# Mutations in a nanobody against a ribonuclease P protein

The target is the ribonuclease P protein component from Erysipelotrichales.

Target sequence: MKKEYRVKKNEDFSRIIKRKQSMANRTFIIYYLKNDIGHARIGISVSKKLGKAVIRNKIKRQVRMIVKETINLDDNYDYIVIVRNKFLDLNFTSNLKEFNYLYEKILKRMEN

Starting nanobody (VHH), numbered sequentially along the chain: EVQLVESGGGVVQPGGSLRLSCAASGFTLDDYIFSWVRQAPGKGPEWVSWILPIIDLRFYADSVKGRFTISRDNSKNTLYLQMNSLRPEDTALYYCATDGVDGGTLTSSSQGTLVTVSS

Computed backbone of the complex, before any changes:
Amino acid sequence: MKKEYRVKKNEDFSRIIKRKQSMANRTFIIYYLKNDIGHARIGISVSKKLGKAVIRNKIKRQVRMIVKETINLDDNYDYIVIVRNKFLDLNFTSNLKEFNYLYEKILKRMEN
Amino acid sequence: EVQLVESGGGVVQPGGSLRLSCAASGFTLDDYIFSWVRQAPGKGPEWVSWILPIIDLRFYADSVKGRFTISRDNSKNTLYLQMNSLRPEDTALYYCATDGVDGGTLTSSSQGTLVTVSS
């Protein structure tokens, strides 16, 4: 995922999360907020509870693949994806389904 | 049911310090966002600080940056606000509030503890 599609600054995380627009299940929390940049930006955060740095980086790579398969990068939204403990209990295909379920609910909320 | 009980308010001189506590019951900290909010006499609520425990993400209002520190104690299910270098304009009713990380979860707030900063 190119740097232009990443949310990296703590101020941007704060701005997005403070708006309290989110969808969650036991695997993910997804915050979202309209931007004026012309494309999506995605921040990924993994709790230290899920493992040491090597494990957390592996999880981030898997989540980047899931995002690439699901989120429309041409939309004008910032997303913060927080990975919860249930992620470790599921395989890639199941985690993809869990994410897509939340993303579809977010899309319906955006239409309104 | 989520319940929040705060404590630690009082009267201090300018430049002094206080530590506020917010004990949480009925839930897992990682499922919630926590905030410290204050309301000065005759004014509306002002956000002071918040924490997202699941990823230990912390933020502060510009008016308190460098003076206030939010923290948590995992074993006691308790949040803290360490207030240093207090000023008369910090005088307010302070309370903690929480929101679920799922947008549909009920919110809760504590009753409040008075902090008075005066000579």

All structures and binding effects described here are computed rather than measured.

## D102W

With D102W, predicted binding comes out far weaker than for the starting nanobody, which remains the working design. The binder's Asp102 rests against Ala24 on a target strand. Tryptophan takes no reliable position in the model, so poor accommodation of its large ring is only an inference.

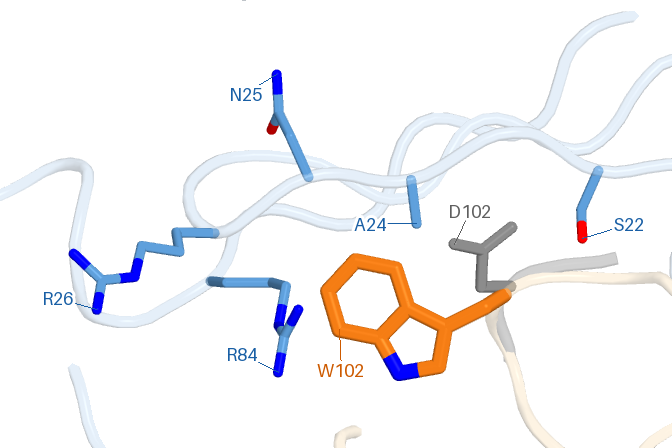
D102W near target Ser22, Ala24 and Arg84, with the old side chain in gray, the new one in orange and target residues in blue. These views use one predicted model apiece and draw its polar contacts as dashes; the text counts only contacts that most of the models share.

## D102I

The binder bearing D102I is predicted to engage the target less tightly than the working design does. Isoleucine is much smaller than tryptophan but also lacks aspartate's carboxylate. Its placement is uncertain too, leaving no contacts to explain the loss, and Asp102 stays.

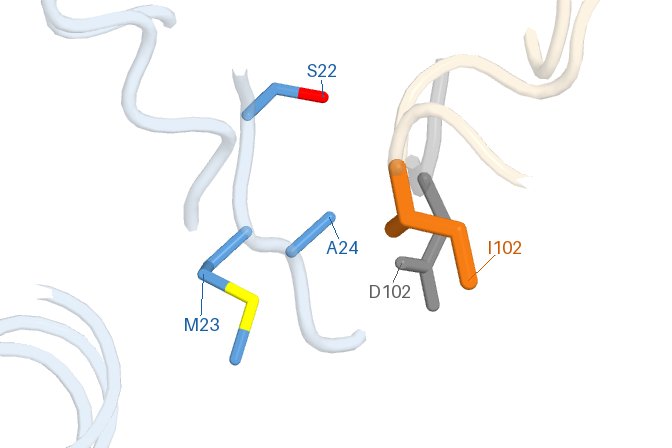
D102I beside target Ser22, Met23 and Ala24.

## L29M

L29M is expected to strengthen the complex, and it enters the working design. Neither leucine nor methionine at binder position 29 holds a steady contact with the target. Elsewhere, the binder's Leu52 gains packing against target Ile17, so the benefit may be indirect, perhaps through a shift in the binding loops.

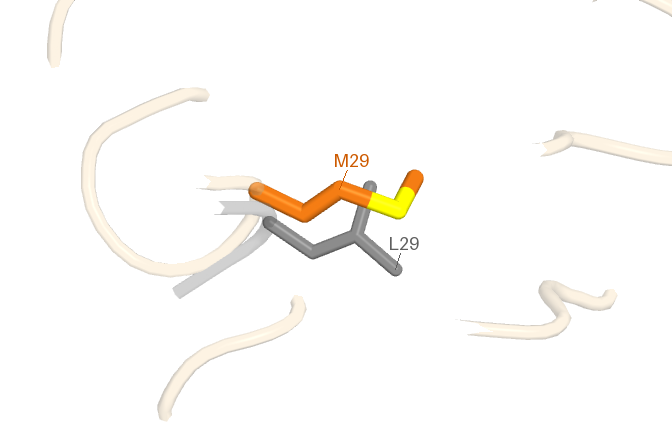
L29M, with no target residue close enough to draw.

## D102T

With D102T, modelled binding is weaker, and the variant is set aside. In the working design, Asp102 both touches target Ala24 and hydrogen-bonds to its backbone. Threonine keeps only the packing, and a bond between the backbones of binder Gly103 and target Ser22 also disappears. Aspartate appears to help align this loop with the target strand.

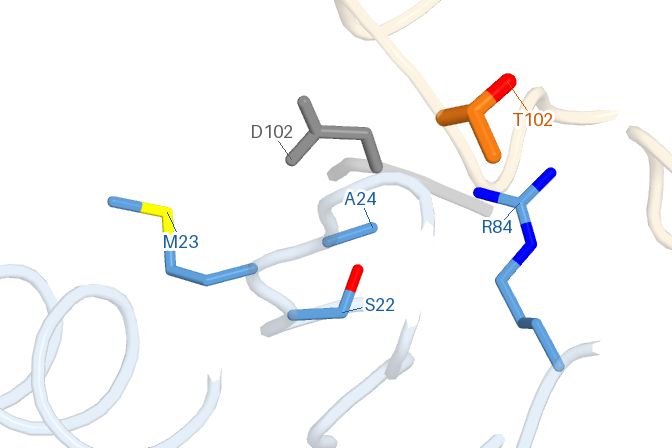
D102T with target Ser22, Met23, Ala24 and Arg84.

## F59L

The binder bearing F59L is predicted to hold the target less tightly, so Phe59 is retained. Its ring lies across Asn10 and Ser14 on a target helix, whereas leucine reaches only Ser14. The hydrogen bond from binder Asp102 to target Ala24 is lost as well. A broad, flat side chain probably covers this helix better.

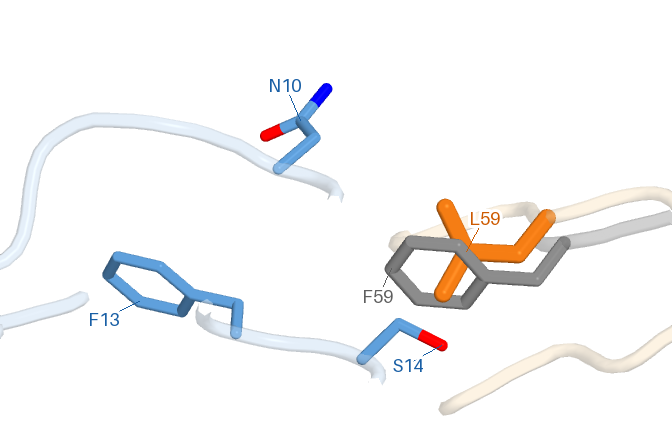
F59L against target Asn10, Phe13 and Ser14.

## L57F

L57F is expected to leave the strength of the complex about unchanged, and the working design keeps Leu57. Leucine touches target Phe13, while phenylalanine extends to Asn10 and Ser14 too. However, binder Leu52 loses its contact with target Ile17, which may cancel the gain.

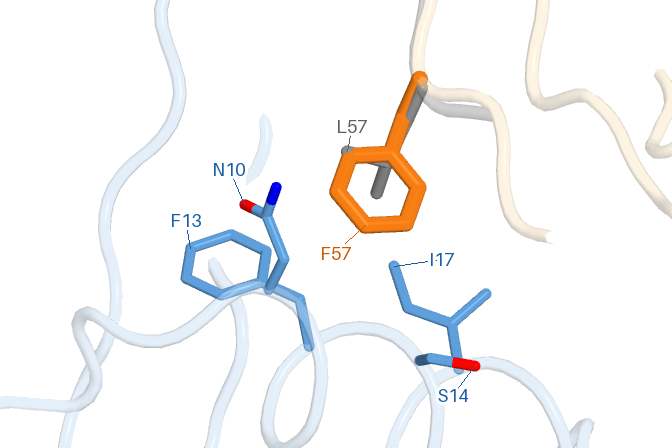
L57F with target Asn10, Phe13, Ser14 and Ile17.

## I33L

With I33L, computed binding comes out stronger, and the mutation joins L29M in the working design. The binder's side chain trades packing on Tyr31, in a target strand, for packing on Ile17, in the helix. Because the two residues are isomers, the gain likely reflects shape: leucine branches farther from the backbone.

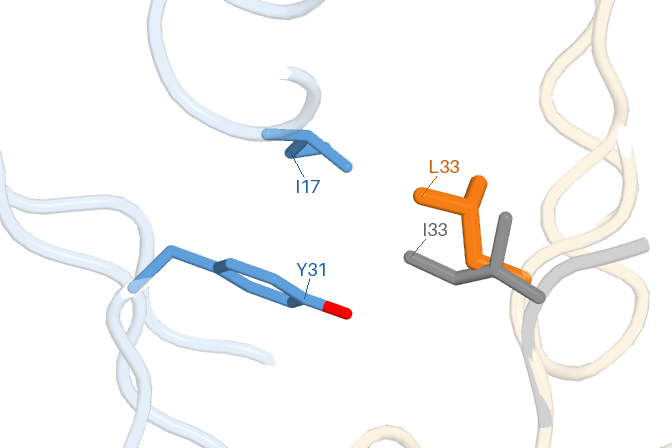
I33L near target Ile17 and Tyr31.

## D99I

The binder bearing D99I is predicted to engage the target about as tightly as the working design, and it is not adopted. Binder Asp99 packs and forms a salt bridge with Lys20 in a target loop. Isoleucine preserves only the packing, while binder Asp102 loses its packing on target Ala24 and binder Gly103 its bond to the target's Ser22 backbone. Nonpolar contact with the lysine's hydrocarbon stem may compensate.

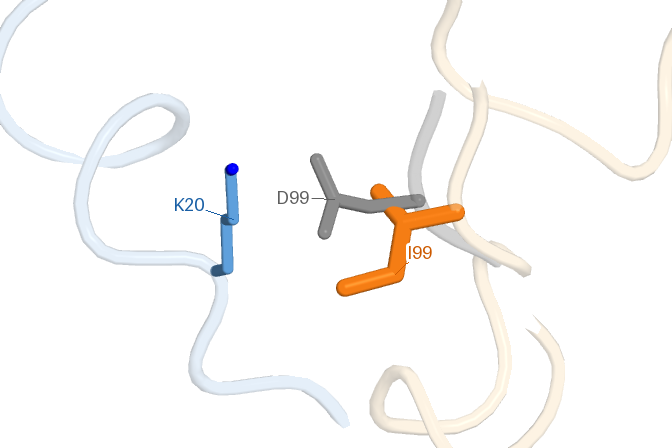
D99I beside target Lys20.

## D102I on the L29M/I33L background

Here D102I is expected to weaken the complex greatly, and Asp102 again stays. Isoleucine gives up aspartate's hydrogen bond and packing at target Ala24 and lies against target Ile29 and Arg84 instead. Binder Gly103 loses its hydrogen bonds to target Ser22, and binder Phe59 its contact with target Phe13. New packing seems a poor substitute for polar bonds along the strand.

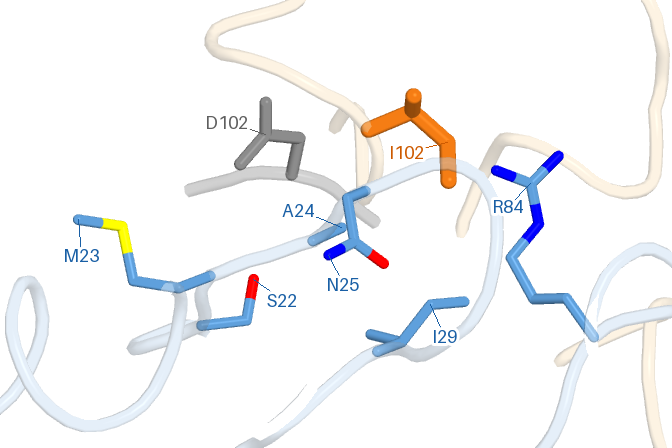
D102I among target Ser22, Ala24, Ile29 and Arg84.

## L33V

With L33V, predicted binding falls below that of the working design, which keeps Leu33. Valine, shorter by a carbon, leaves target Ile17 and only grazes Tyr31. Binder Phe59 also parts from target Phe13. The smaller side chain apparently cannot span the gap to the helix.

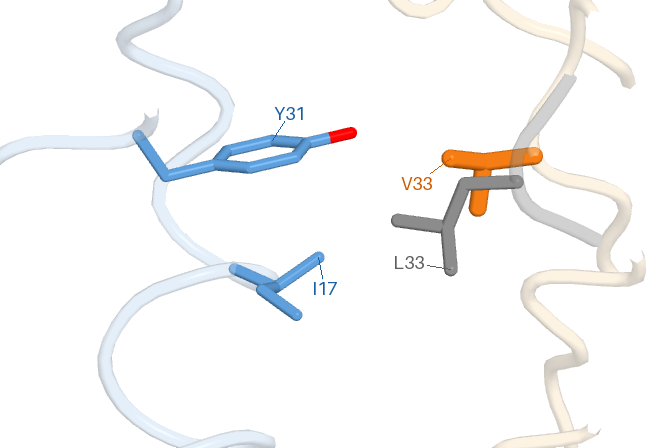
L33V near target Ile17 and Tyr31.

## L33W

The binder bearing L33W is modelled as binding less tightly and is not carried forward. Tryptophan keeps leucine's contact with target Ile17, adds Lys20 and Tyr31, and hydrogen-bonds to the tyrosine.

Its neighbours rearrange, however. Binder Leu52 gains target Tyr31, binder Leu57 moves from target Phe13 to Ile17, and binder Ile55 and Phe59 lose target Ser45 and Asn10, respectively. The bulky ring may cost more in surrounding fit than it earns locally.

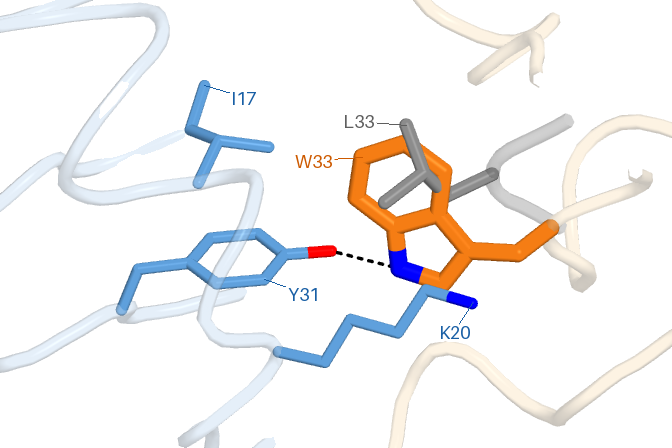
L33W with target Ile17, Lys20 and Tyr31.

## D56Y

D56Y is expected to weaken the complex severely, so Asp56 remains. In the working design, this aspartate forms a salt bridge with target Lys48, which neutral tyrosine cannot reproduce. Lost charge pairing is a plausible cause, though the tyrosine's position is too uncertain to interpret.

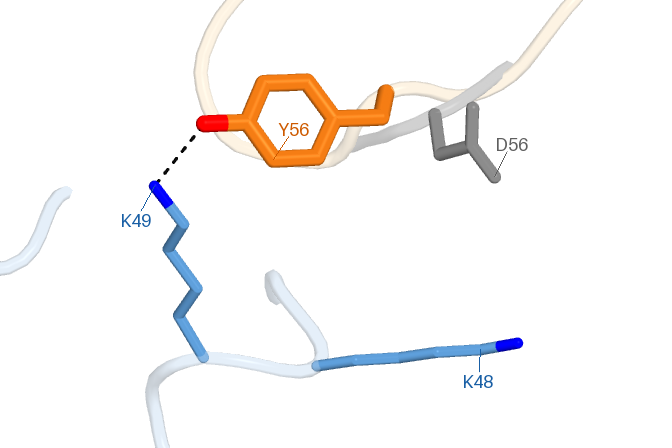
D56Y near target Lys48 and Lys49.

## F59L on the L29M/I33L background

With F59L, computed binding again comes out weaker, and the ring is kept. Binder Phe59 now spans target Asn10, Phe13 and Ser14, while leucine touches Ser14 and Lys18. A loss on both backgrounds supports a preference for an aromatic face here.

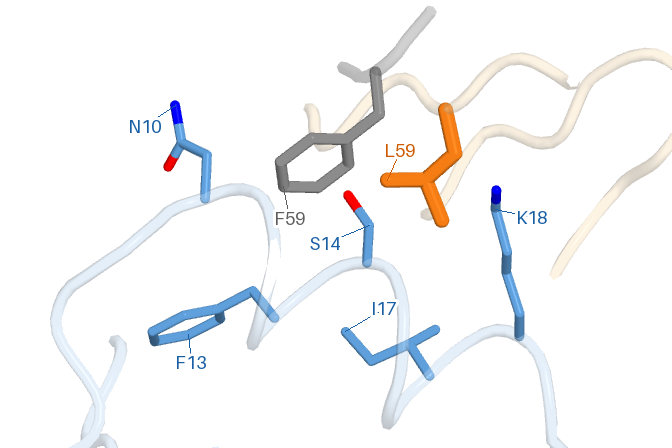
F59L along target Asn10, Phe13, Ser14, Ile17 and Lys18.

## V101I

The binder bearing V101I is predicted to engage the target less tightly, and Val101 stays. Both residues make a backbone hydrogen bond to target Ser22 and lie against target Ile29. These unchanged contacts do not explain the result.

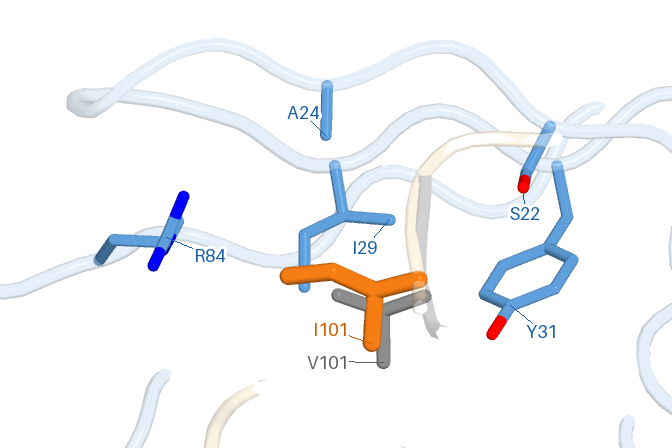
V101I with target Ser22, Ala24, Ile29, Tyr31 and Arg84.

## L57W

L57W is expected to leave binding about where it is, and the working design does not change. Tryptophan retains leucine's contact with target Phe13 and reaches target Ser45 and Ile80, while binder Phe59 gains target Ile17. The contacts alone do not show why this wider reach brings no benefit.

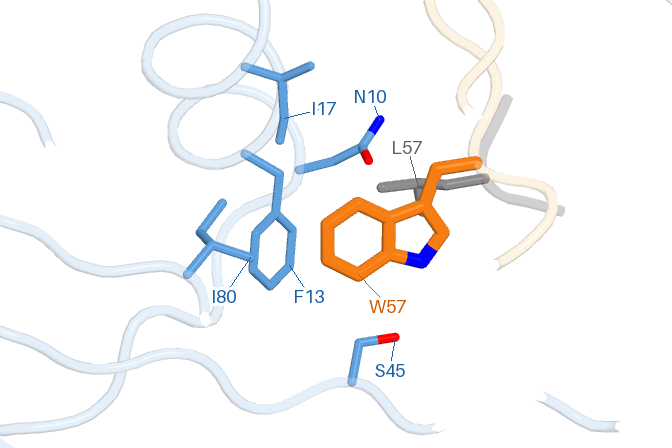
L57W among target Phe13, Ile17, Ser45 and Ile80.

## L52I

With L52I, predicted binding is far weaker, and Leu52 is retained. This binder leucine sits against target Ile17, but the model cannot place its replacement with confidence. Branching next to the backbone may be poorly tolerated here.

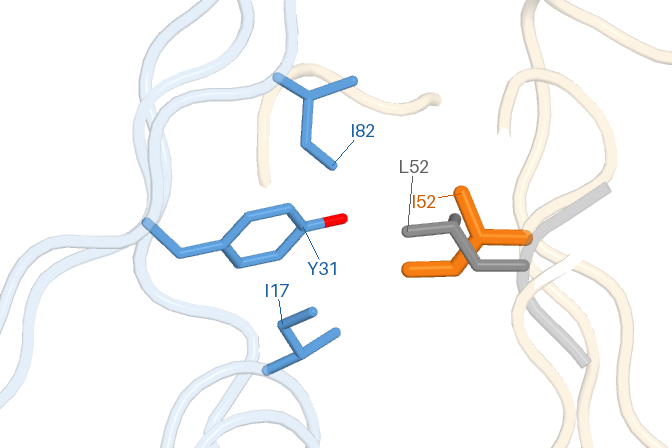
L52I near target Ile17, Tyr31 and Ile82.

## L57F on the L29M/I33L background

The binder bearing L57F is now predicted to engage the target far more tightly, and it becomes the working design. Where leucine touches only target Phe13, the ring covers Asn10, Phe13, Ser14 and Ile17, on successive turns of the helix. Binder Phe59 shifts from target Asn10 and Phe13 to Ile17 and Lys18, keeping Ser14.

The earlier, roughly neutral L57F variant differs from this one only at position 33, so the benefit depends on I33L. With Leu33 present, binder Phe57 reaches target Ile17 and binder Leu52 stays on it, suggesting that these side chains pack cooperatively.

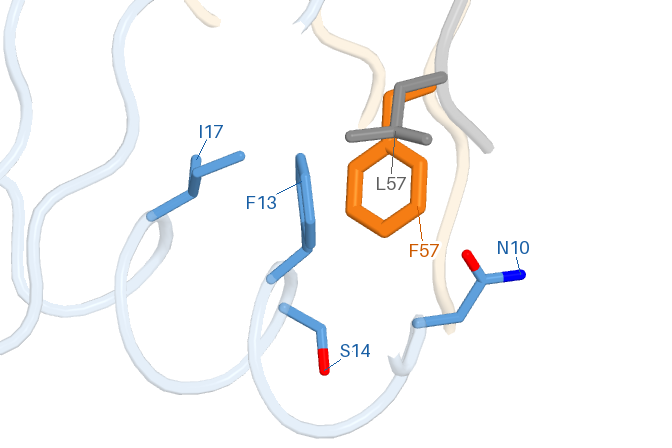
L57F against target Asn10, Phe13, Ser14 and Ile17.

## L29M/I33L/L57F

The best design overall carries L29M/I33L/L57F. It is predicted to bind far more strongly than the starting nanobody, and its interface is modelled with confidence.

Final sequence: EVQLVESGGGVVQPGGSLRLSCAASGFTMDDYLFSWVRQAPGKGPEWVSWILPIIDFRFYADSVKGRFTISRDNSKNTLYLQMNSLRPEDTALYYCATDGVDGGTLTSSSQGTLVTVSS

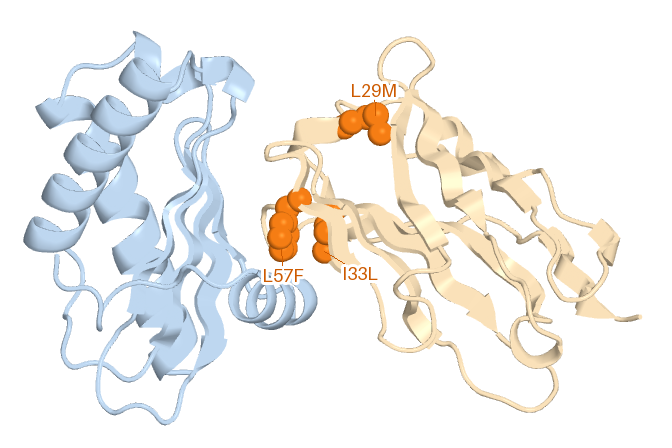
The final complex, with the target in pale blue, the binder in pale orange and the L29M/I33L/L57F side chains as orange spheres.

## What the target wants from a binder

The predictions favor a fitted hydrophobic cover for the target helix from Asn10 to Lys18. Binder leucines at 33 and 52 meet target Ile17, phenylalanines at 57 and 59 share the helix face, and Trp50 rests on target Lys18. Binder Ile54, Ile55 and Val101 extend the packing onto the target's strands. Methionine is preferred to leucine at binder position 29, apparently indirectly.

Around this core, the predictions favor polar partners. Binder Val101 and Gly103 make backbone hydrogen bonds to target Ser22, and Asp102 between them outperforms every replacement tried. Binder Asp30, Asp31 and Asp99 pair with target Lys49, Arg84 and Lys20, respectively, although position 99 tolerates isoleucine. Binder Asp56 is strongly preferred to tyrosine, even though its salt bridge is not among the final contacts.

The changes to avoid, by these predictions, are β-branched residues at binder positions 33 and 52, tryptophan at 33, leucine at 59, isoleucine at 101 and loss of the aspartates at 56 and 102. Extra contacts alone are a poor guide, because the value of a side chain can depend on how its neighbours fit.